Q: The target is a LysR family transcriptional regulator from Pseudomonadota, possibly just one domain of it, and the binder is a nanobody.

Target sequence: MLDLRRLRYFVALADELHFGRAAQRLHVAQPPLTRQIGLLEAELEFPLFQRTSRTVQLTTAGRRFLPFARAIVDDCVRAEDYARKLARGTAGS

Starting nanobody: QVQLQESGGGLVQPGGSLRLSCAASGSFARASKMGWYRQPPGKQREWVATIWSGGYIQYADSVKGRFAISRDNAKNTVYLQMNDLKPEDTAVYYCNAMKKNLESWGQGTQVTVSS

Computed backbone of the complex, before any changes:
């Protein structure tokens, strides 16, 4: 089953197209970010990003996978928000 | 225990060729993502090429057109054919393999390009 942390890292890097900015946004160091992206690519068995000397770019497969990753991350956030509302409503009663 | 073993390094003249091999064993047999990195003298390790089990291949700009990565899944071995070698290709070459939750590095093999 896909790892939610790796999907969050993928989405952040896809938004920033810059490892340094993505790492800063996620509050992690660059080496762990790079490693988790590599492990996600190994799990999916295809590259998500092109490896060039100066730029970060999505591959075609990365661009096609991105909407699924976003949907999963967004659904997790919505589920967590809903669960907190249930807990507050229950606790407030 | 060593799970990635490089071989094929050596001394070669500019314009020459070498073929590196990386044999994977244990939990890295049939790793989905394998590749080559190199560390030139006095420099940081840099990425060279990657191959996925599904056949996707990527190269660093500095080696495109000169190097070719391939794999033999029956032998669990990845190869790097290096043609038109230049002095700037001198480095220790490391094999890397990744699976879902695992990463391993080989010990490295020296490539020296010198007249």
């Amino acid at each position: 089953m896909l790892d939610l942390r790796r999907l969050r890292y993928f989405v952040a890097l896809a938004d920033e197209l810059h490892f340094g900015r993505a790492a800063q946004r996620l509050h992690v160091a660059q080496p762990p970010l790079t490693r988790q992206i590599g492990l996600l690519e190994a799990e999916l068995e295809f590259p998500l990003f092109q490896r060039t000397s100066r730029t970060v770019q999505l591959t075609t497969a990365g661009r096609r996978f991105l909407p699924f990753a976003r949907a999963i991350v967004d659904d997790c956030v919505r589920a967590e928000d809903y669960a907190r509302k249930l807990a507050r409503g229950t606790a407030g009663s | 225990q060593v799970q990635l073993q490089e071989s094929g390094g050596g001394l070669v003249q500019p314009g020459g060729s070498l073929r590196l091999s990386c044999a994977a064993s244990g939990s890295f047999a049939r790793a989905s993502k394998m590749g080559w990195y190199r560390q030139p003298p006095g420099k940081q390790r840099e990425w060279v090429a990657t191959i996925w089990s599904g056949g996707y291949i990527q190269y660093a700009d500095s080696v495109k057109g000169r190097f070719a990565i391939s794999r033999d899944n029956a032998k669990n071995t990845v190869y790097l054919q290096m043609n038109d070698l230049k002095p700037e290709d001198t480095a220790v070459y490391y094999c890397n393999a990744m699976k879902k939750n695992l990463e391993s590095w080989g010990q490295g093999t020296q490539v020296t390009v010198s007249s």

How does the starting design sit?

A: All structures and binding outcomes here come from computation, not from measurement. Numbering is sequential along each chain, with no antibody scheme.

The nanobody's CDR3 lies along a target helix. Its Glu103 and Lys100 form salt bridges with the target's Arg35 and Glu43, Met98 rests on the target's Gly38 and Leu39, and Lys100 and Asn101 hydrogen-bond to the target's Arg6. In CDR1, Lys33 pairs with the target's Glu41, and Ser32 bonds to the backbone of the target's Ala42.

CDR2 covers the loop after that helix. Trp52 lies against the target's Glu41, Glu45, Phe46 and Pro47, with Tyr56 sharing the last two. The nanobody's Ser53 bonds to the target's Glu45, and Gln58 to the backbone of the target's Phe49.

Q: Each mutant edits the best nanobody so far, the incumbent. With arginine in place of Leu102, is predicted binding worse?

A: No, the two are comparable, and the incumbent stays. Either side chain at this CDR3 position only grazes the target's Leu39, so the new charge probably has little to act on.

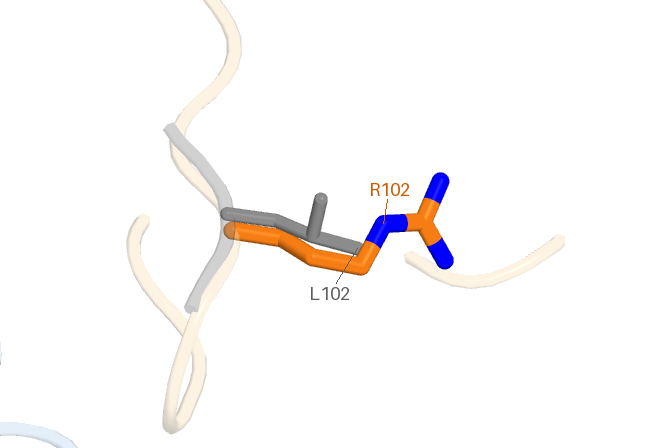
Arginine in place of Leu102, with the old side chain gray and the new one orange; target residues, blue in these close-ups, are too distant to appear here. The close-ups each come from a single predicted structure, whose polar contacts are dashed; the text goes by what most predictions agree on, which may be fewer bonds.

Q: How do isoleucines in place of both Trp52 and Gln58 affect the predicted favourability of binding?

A: It drops sharply, and the mutant cannot be placed reliably on the target. The edits remove a broad aromatic surface and the amide that bonds to the target's Phe49 backbone. Either loss could be responsible.

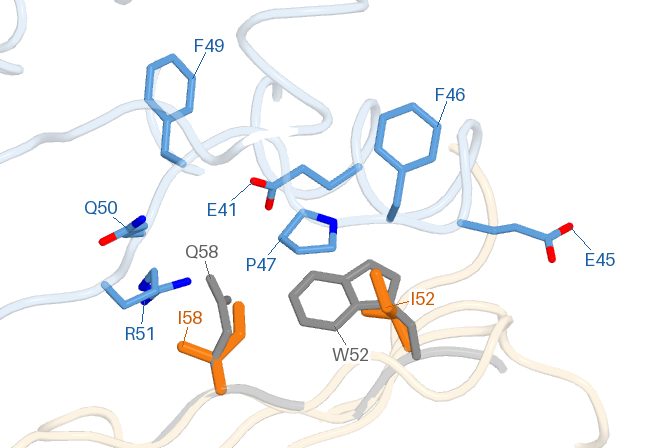
Isoleucines in place of Trp52 and Gln58, laid onto the earlier pose, near the target's Glu41, Glu45, Phe46, Pro47 and Phe49.

Q: I need a binder at least as good as the incumbent. Does phenylalanine in place of Trp52 clear that bar?

A: Yes, it is predicted to surpass it by far and becomes the incumbent. The smaller ring keeps the target's Glu41, Glu45, Phe46 and Pro47 as partners, and the nanobody's Lys33 gains a hydrogen bond to the target's Gly38 backbone. A single ring may fit more comfortably, though the contacts hardly explain so large a gain.

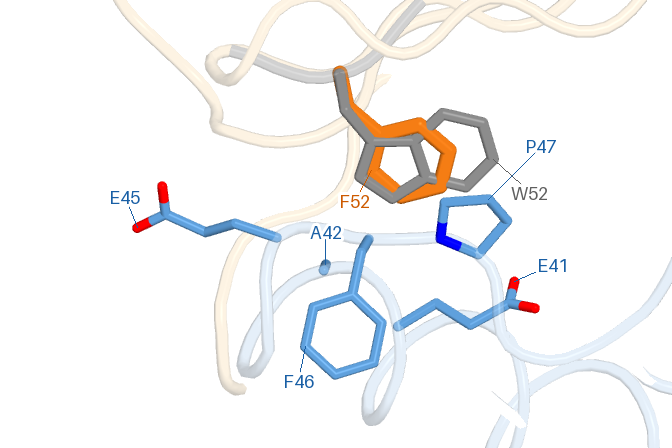
Phenylalanine in place of Trp52, with the target's Glu41, Ala42, Glu45, Phe46 and Pro47.

Q: Is a mutant with leucine in place of Phe52 expected to bind worse?

A: Yes, worse. Leucine still meets the target's Glu45, Phe46 and Pro47 but no longer reaches Glu41. The nanobody's Ser53 also touches the target's Glu45 without hydrogen-bonding to it. A flat ring seems to span this site better than a short, branched chain.

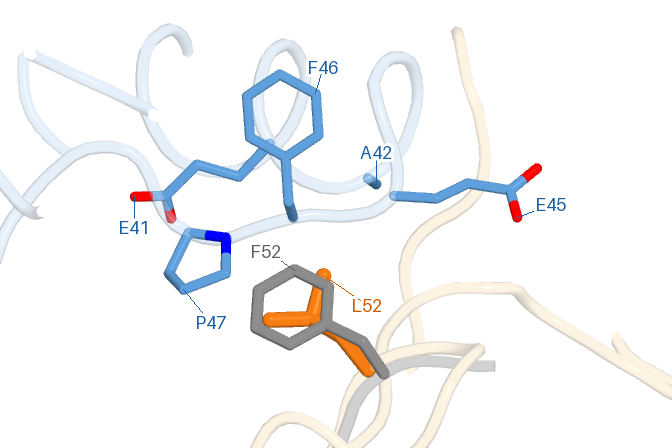
Leucine in place of Phe52, with the target's Glu41, Ala42, Glu45, Phe46 and Pro47.

Q: What happens to modelled binding with tryptophan in place of Phe52 and tyrosine in place of Lys100?

A: It becomes far less favourable, and no dependable pose emerges. Tyrosine cannot reproduce lysine's salt bridge with the target's Glu43. But the tryptophan also undoes a large gain, so the blame cannot go to position 100 alone.

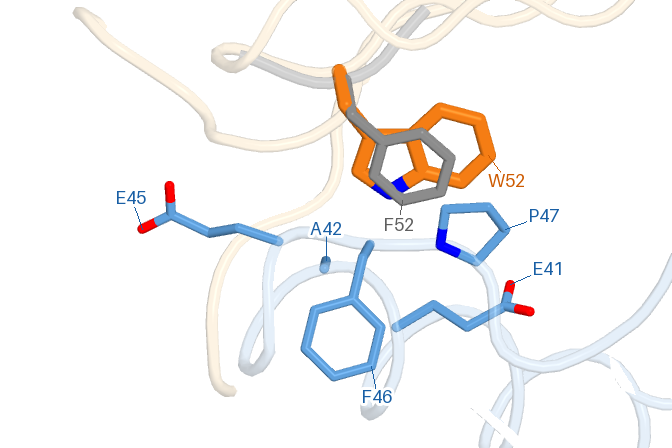
Tryptophan in place of Phe52, with the target's Glu41, Ala42, Glu45, Phe46 and Pro47.

Q: Does a mutant with glycine in place of Ser32 and isoleucine in place of Phe52 at least match the incumbent?

A: No, it is predicted to fall short. Glycine gives up the bond to the target's Ala42 backbone and the contact with Glu45. Isoleucine, like leucine, misses the target's Glu41. The nanobody's Lys33 and Gln58 also lose their holds on the target's Gly38 and Pro47, respectively. Both edits thin the interface, and their shares are unknown.

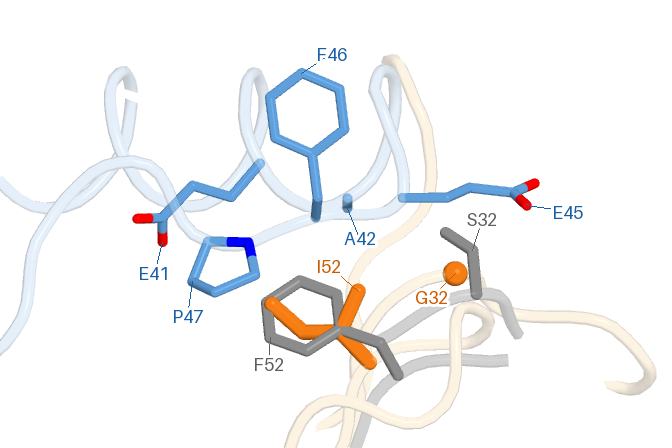
Isoleucine in place of Phe52 and glycine in place of Ser32, with the target's Glu41, Ala42, Glu45, Phe46 and Pro47.

Q: Is predicted binding worse with phenylalanine in place of Glu103?

A: Yes, it is worse. The ring lies against the target's Arg35, but the salt bridge with it is gone. This suggests that the charge pairing is worth more here than added nonpolar surface.

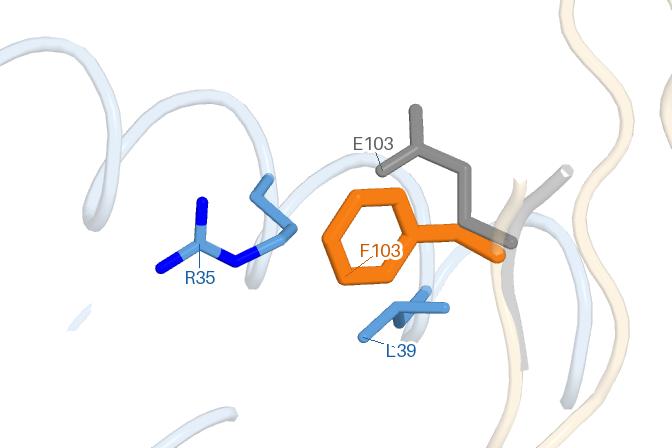
Phenylalanine in place of Glu103, with the target's Arg35 and Leu39.

Q: How does aspartate in place of Tyr59 affect the computed favourability of binding?

A: It is essentially unaffected, so Tyr59 stays. This CDR2 position only brushes the target's Arg51 before and after. An acid could pair with arginine, but this one forms no salt bridge.

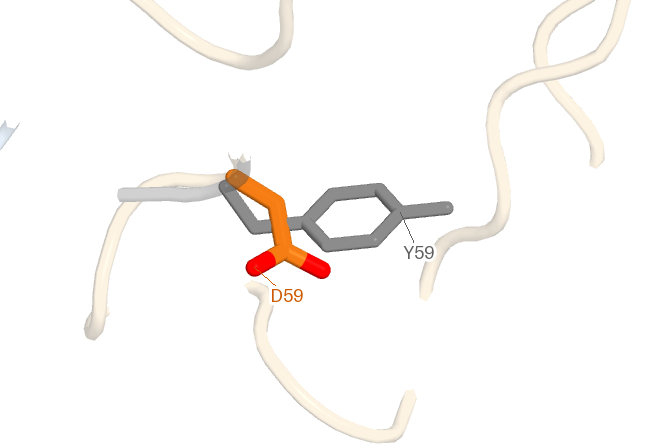
Aspartate in place of Tyr59, with no target residue close enough to be drawn.

Q: Does lysine in place of Gly54 meet the incumbent's standard?

A: Yes, it is predicted to exceed it and is carried forward. Glycine at this CDR2 position has no lasting contact, whereas lysine lies along the target's Glu45 and forms a salt bridge with it. The nanobody's Ser53 loses its hydrogen bond to that glutamate, apparently a worthwhile trade.

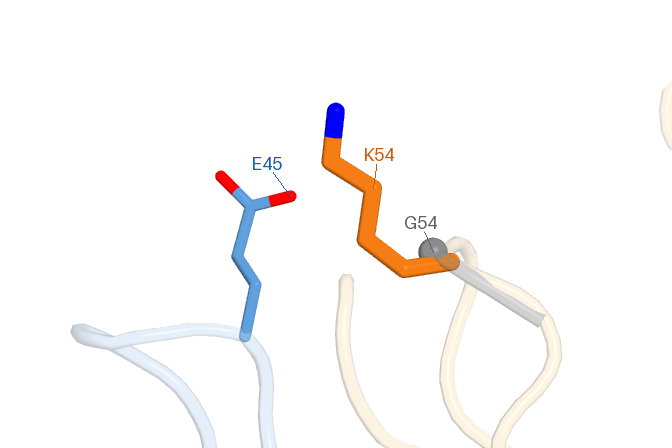
Lysine in place of Gly54, with the target's Glu45.

Q: With aspartate in place of Tyr56 and histidine in place of Met98, is the mutant expected to bind worse?

A: Yes, far worse. Aspartate keeps the target's Pro47 but loses Phe46, and puts a charge beside a nonpolar patch. Histidine retains the target's Gly38 and Leu39 and adds Ala42, while the nanobody's Glu103 lies closer against the target's Arg35. However, Lys100 loses its backbone bond to the target's Arg6 and its packing on Glu43, and Lys33 loses its bond to the target's Gly38. Either edit could drive the decline.

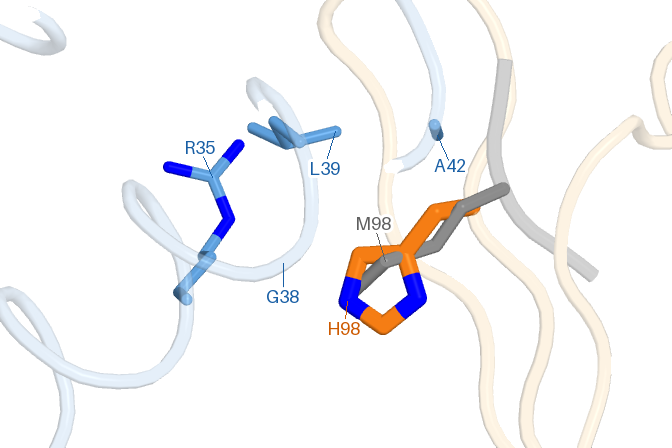
Histidine in place of Met98, with the target's Arg35, Gly38, Leu39 and Ala42.

Q: How does predicted binding respond to proline in place of Ser32 together with aspartate in place of Leu102?

A: It becomes more favourable, and both edits join the incumbent. Proline gives up serine's hydrogen bond and nestles against the target's Ala42 and Glu45; it may also stiffen CDR1. Aspartate, like leucine, hardly meets the target's Leu39. Met98 now reaches the target's Arg35. Lys33 loses its bond to the target's Gly38, but also escapes the nearby like charge of the target's Arg51. Proline has the more direct contact, yet neither edit is tested alone.

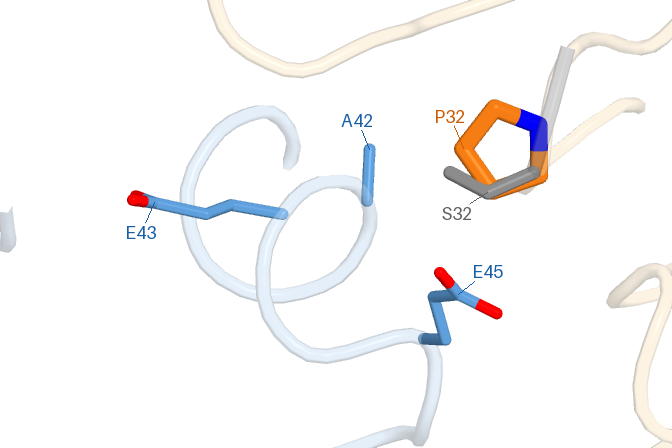
Proline in place of Ser32, with the target's Ala42, Glu43 and Glu45.

Q: Is phenylalanine in place of Tyr56 at least as good as the incumbent?

A: Yes, it matches it in the prediction, and tyrosine is retained. Both rings rest on the target's Phe46 and Pro47, so the hydroxyl appears to add little.

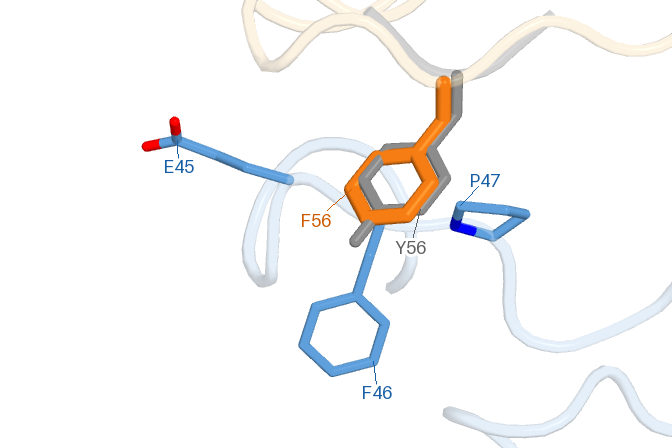
Phenylalanine in place of Tyr56, with the target's Glu45, Phe46 and Pro47.

Q: Do asparagine in place of Phe52 and phenylalanine in place of Lys100 make modelled binding worse?

A: Yes, much worse, leaving no trustworthy pose from which to read contacts. One edit swaps a well-packed ring for a small polar group, and the other removes the charge that pairs with the target's Glu43. Both are plausible causes.

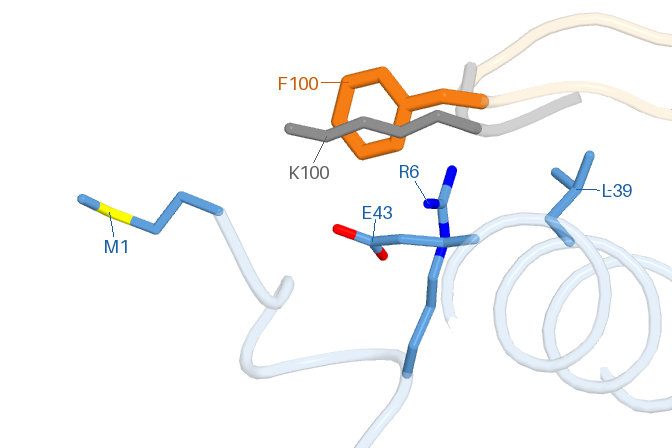
Phenylalanine in place of Lys100, with the target's Met1, Arg6, Leu39 and Glu43.

Q: What does arginine in place of Lys33 do to the predicted favourability of binding?

A: It leaves it about the same, so lysine stays. Arginine preserves the salt bridge with the target's Glu41 and the contact with Ala42, and also touches Gly38. The shared positive charge seems to matter more than the extra reach.

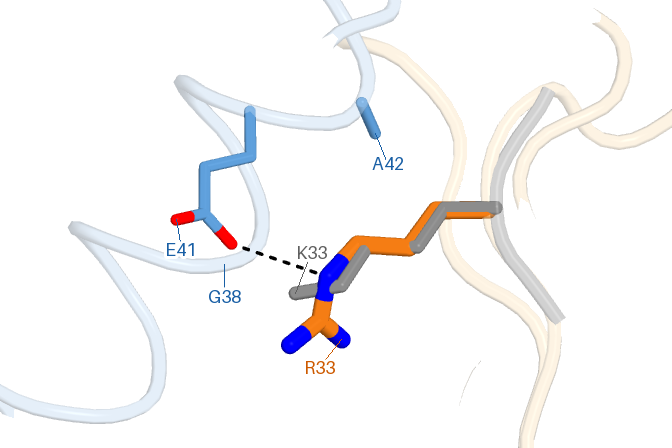
Arginine in place of Lys33, with the target's Gly38, Glu41 and Ala42.

Q: Does tryptophan in place of Tyr56 hold up against the incumbent?

A: Yes, it is predicted to bind about equally well, and the incumbent stands. The larger ring meets the same target residues, Phe46 and Pro47. This position evidently accepts aromatics of different sizes without rewarding bulk.

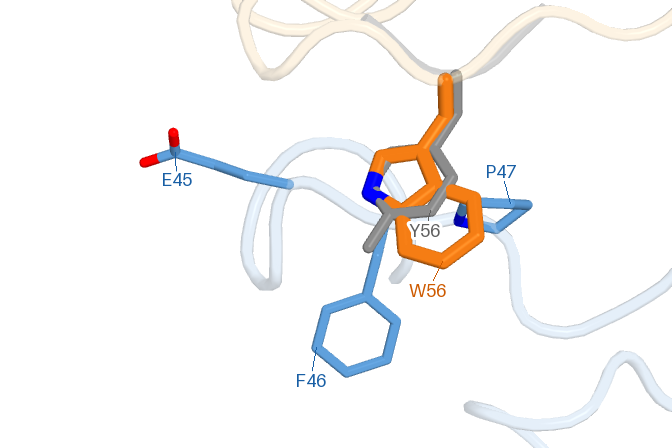
Tryptophan in place of Tyr56, with the target's Glu45, Phe46 and Pro47.

Q: Is tryptophan in place of Phe52, on its own, expected to bind worse than the present incumbent?

A: Yes, worse. Both rings touch the target's Glu41, Glu45, Phe46 and Pro47, so the contacts do not explain the difference. The preference for phenylalanine now appears in two backgrounds, which suggests a matter of fit.

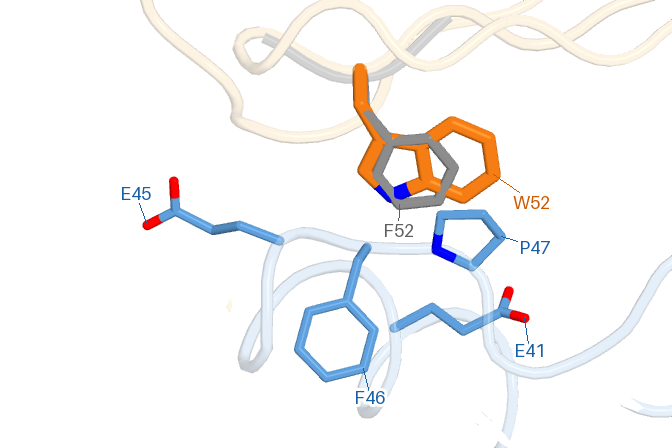
Tryptophan in place of Phe52, with the target's Glu41, Glu45, Phe46 and Pro47.

Q: How is computed binding affected by valine in place of Lys33 and glutamate in place of Gln58?

A: It becomes far less favourable. Valine touches the target's Ala42 but cannot pair with Glu41. Glutamate gains a salt bridge with the target's Arg51 while giving up Pro47 and the bond to the Phe49 backbone. The nanobody's Asp61 and Met98 also lose contact with the target's Thr52 and Arg35, respectively. The new charge pair does not appear to offset these losses, which cannot be divided between the edits.

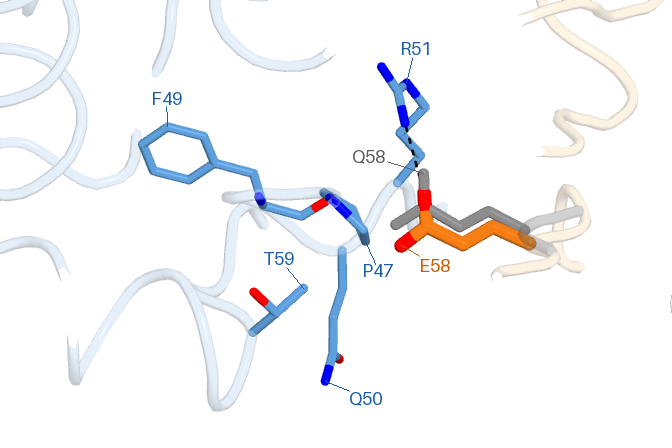
Glutamate in place of Gln58, with the target's Pro47, Phe49, Gln50, Arg51 and Thr59.

Q: Which design is best overall?

A: The one carrying Pro32, Phe52, Lys54 and Asp102. It is predicted to bind far better than the start, with a confidently modelled interface.

Final nanobody: QVQLQESGGGLVQPGGSLRLSCAASGSFARAPKMGWYRQPPGKQREWVATIFSKGYIQYADSVKGRFAISRDNAKNTVYLQMNDLKPEDTAVYYCNAMKKNDESWGQGTQVTVSS

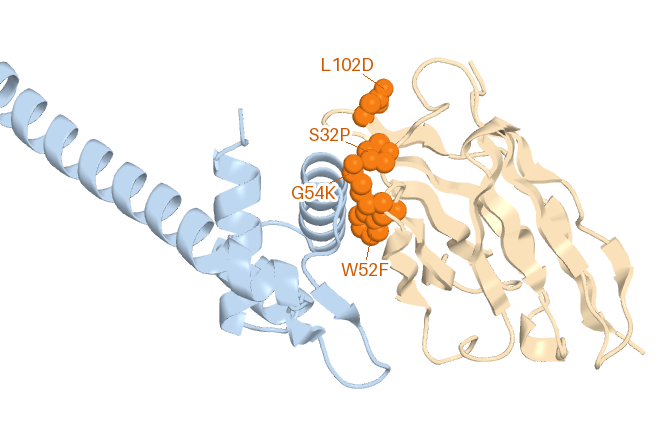
The whole final complex, with the target pale blue, the nanobody pale orange and the side chains that differ from the start as orange spheres.

Q: What does this target want from a binder?

A: The predictions favor an aromatic centre with matched charges around it. On the target's Phe46 and Pro47, nanobody position 52 does best with phenylalanine, ahead of both tryptophan and leucine, while position 56 takes tyrosine, phenylalanine or tryptophan equally.

The target's glutamates suit positive partners: lysine or arginine at 33 for Glu41, lysine at 54 for Glu45 and, on less direct evidence, lysine at 100 for Glu43. The target's Arg35 favors glutamate at 103 over phenylalanine.

The best design also has Pro32 against the target's Ala42, Met98 along the helix and Gln58 bonded to the Phe49 backbone, though these positions are only edited alongside others. Its Asn101 bond to the target's Arg6 and Asp61 bond to the target's Ser53 backbone go untested. Nanobody positions 59 and 102 sit at the fringe and tolerate the charges tried.

The predictions argue against trading the ring at 52 for a smaller nonaromatic side chain, or replacing a salt-bridging residue with an uncharged one.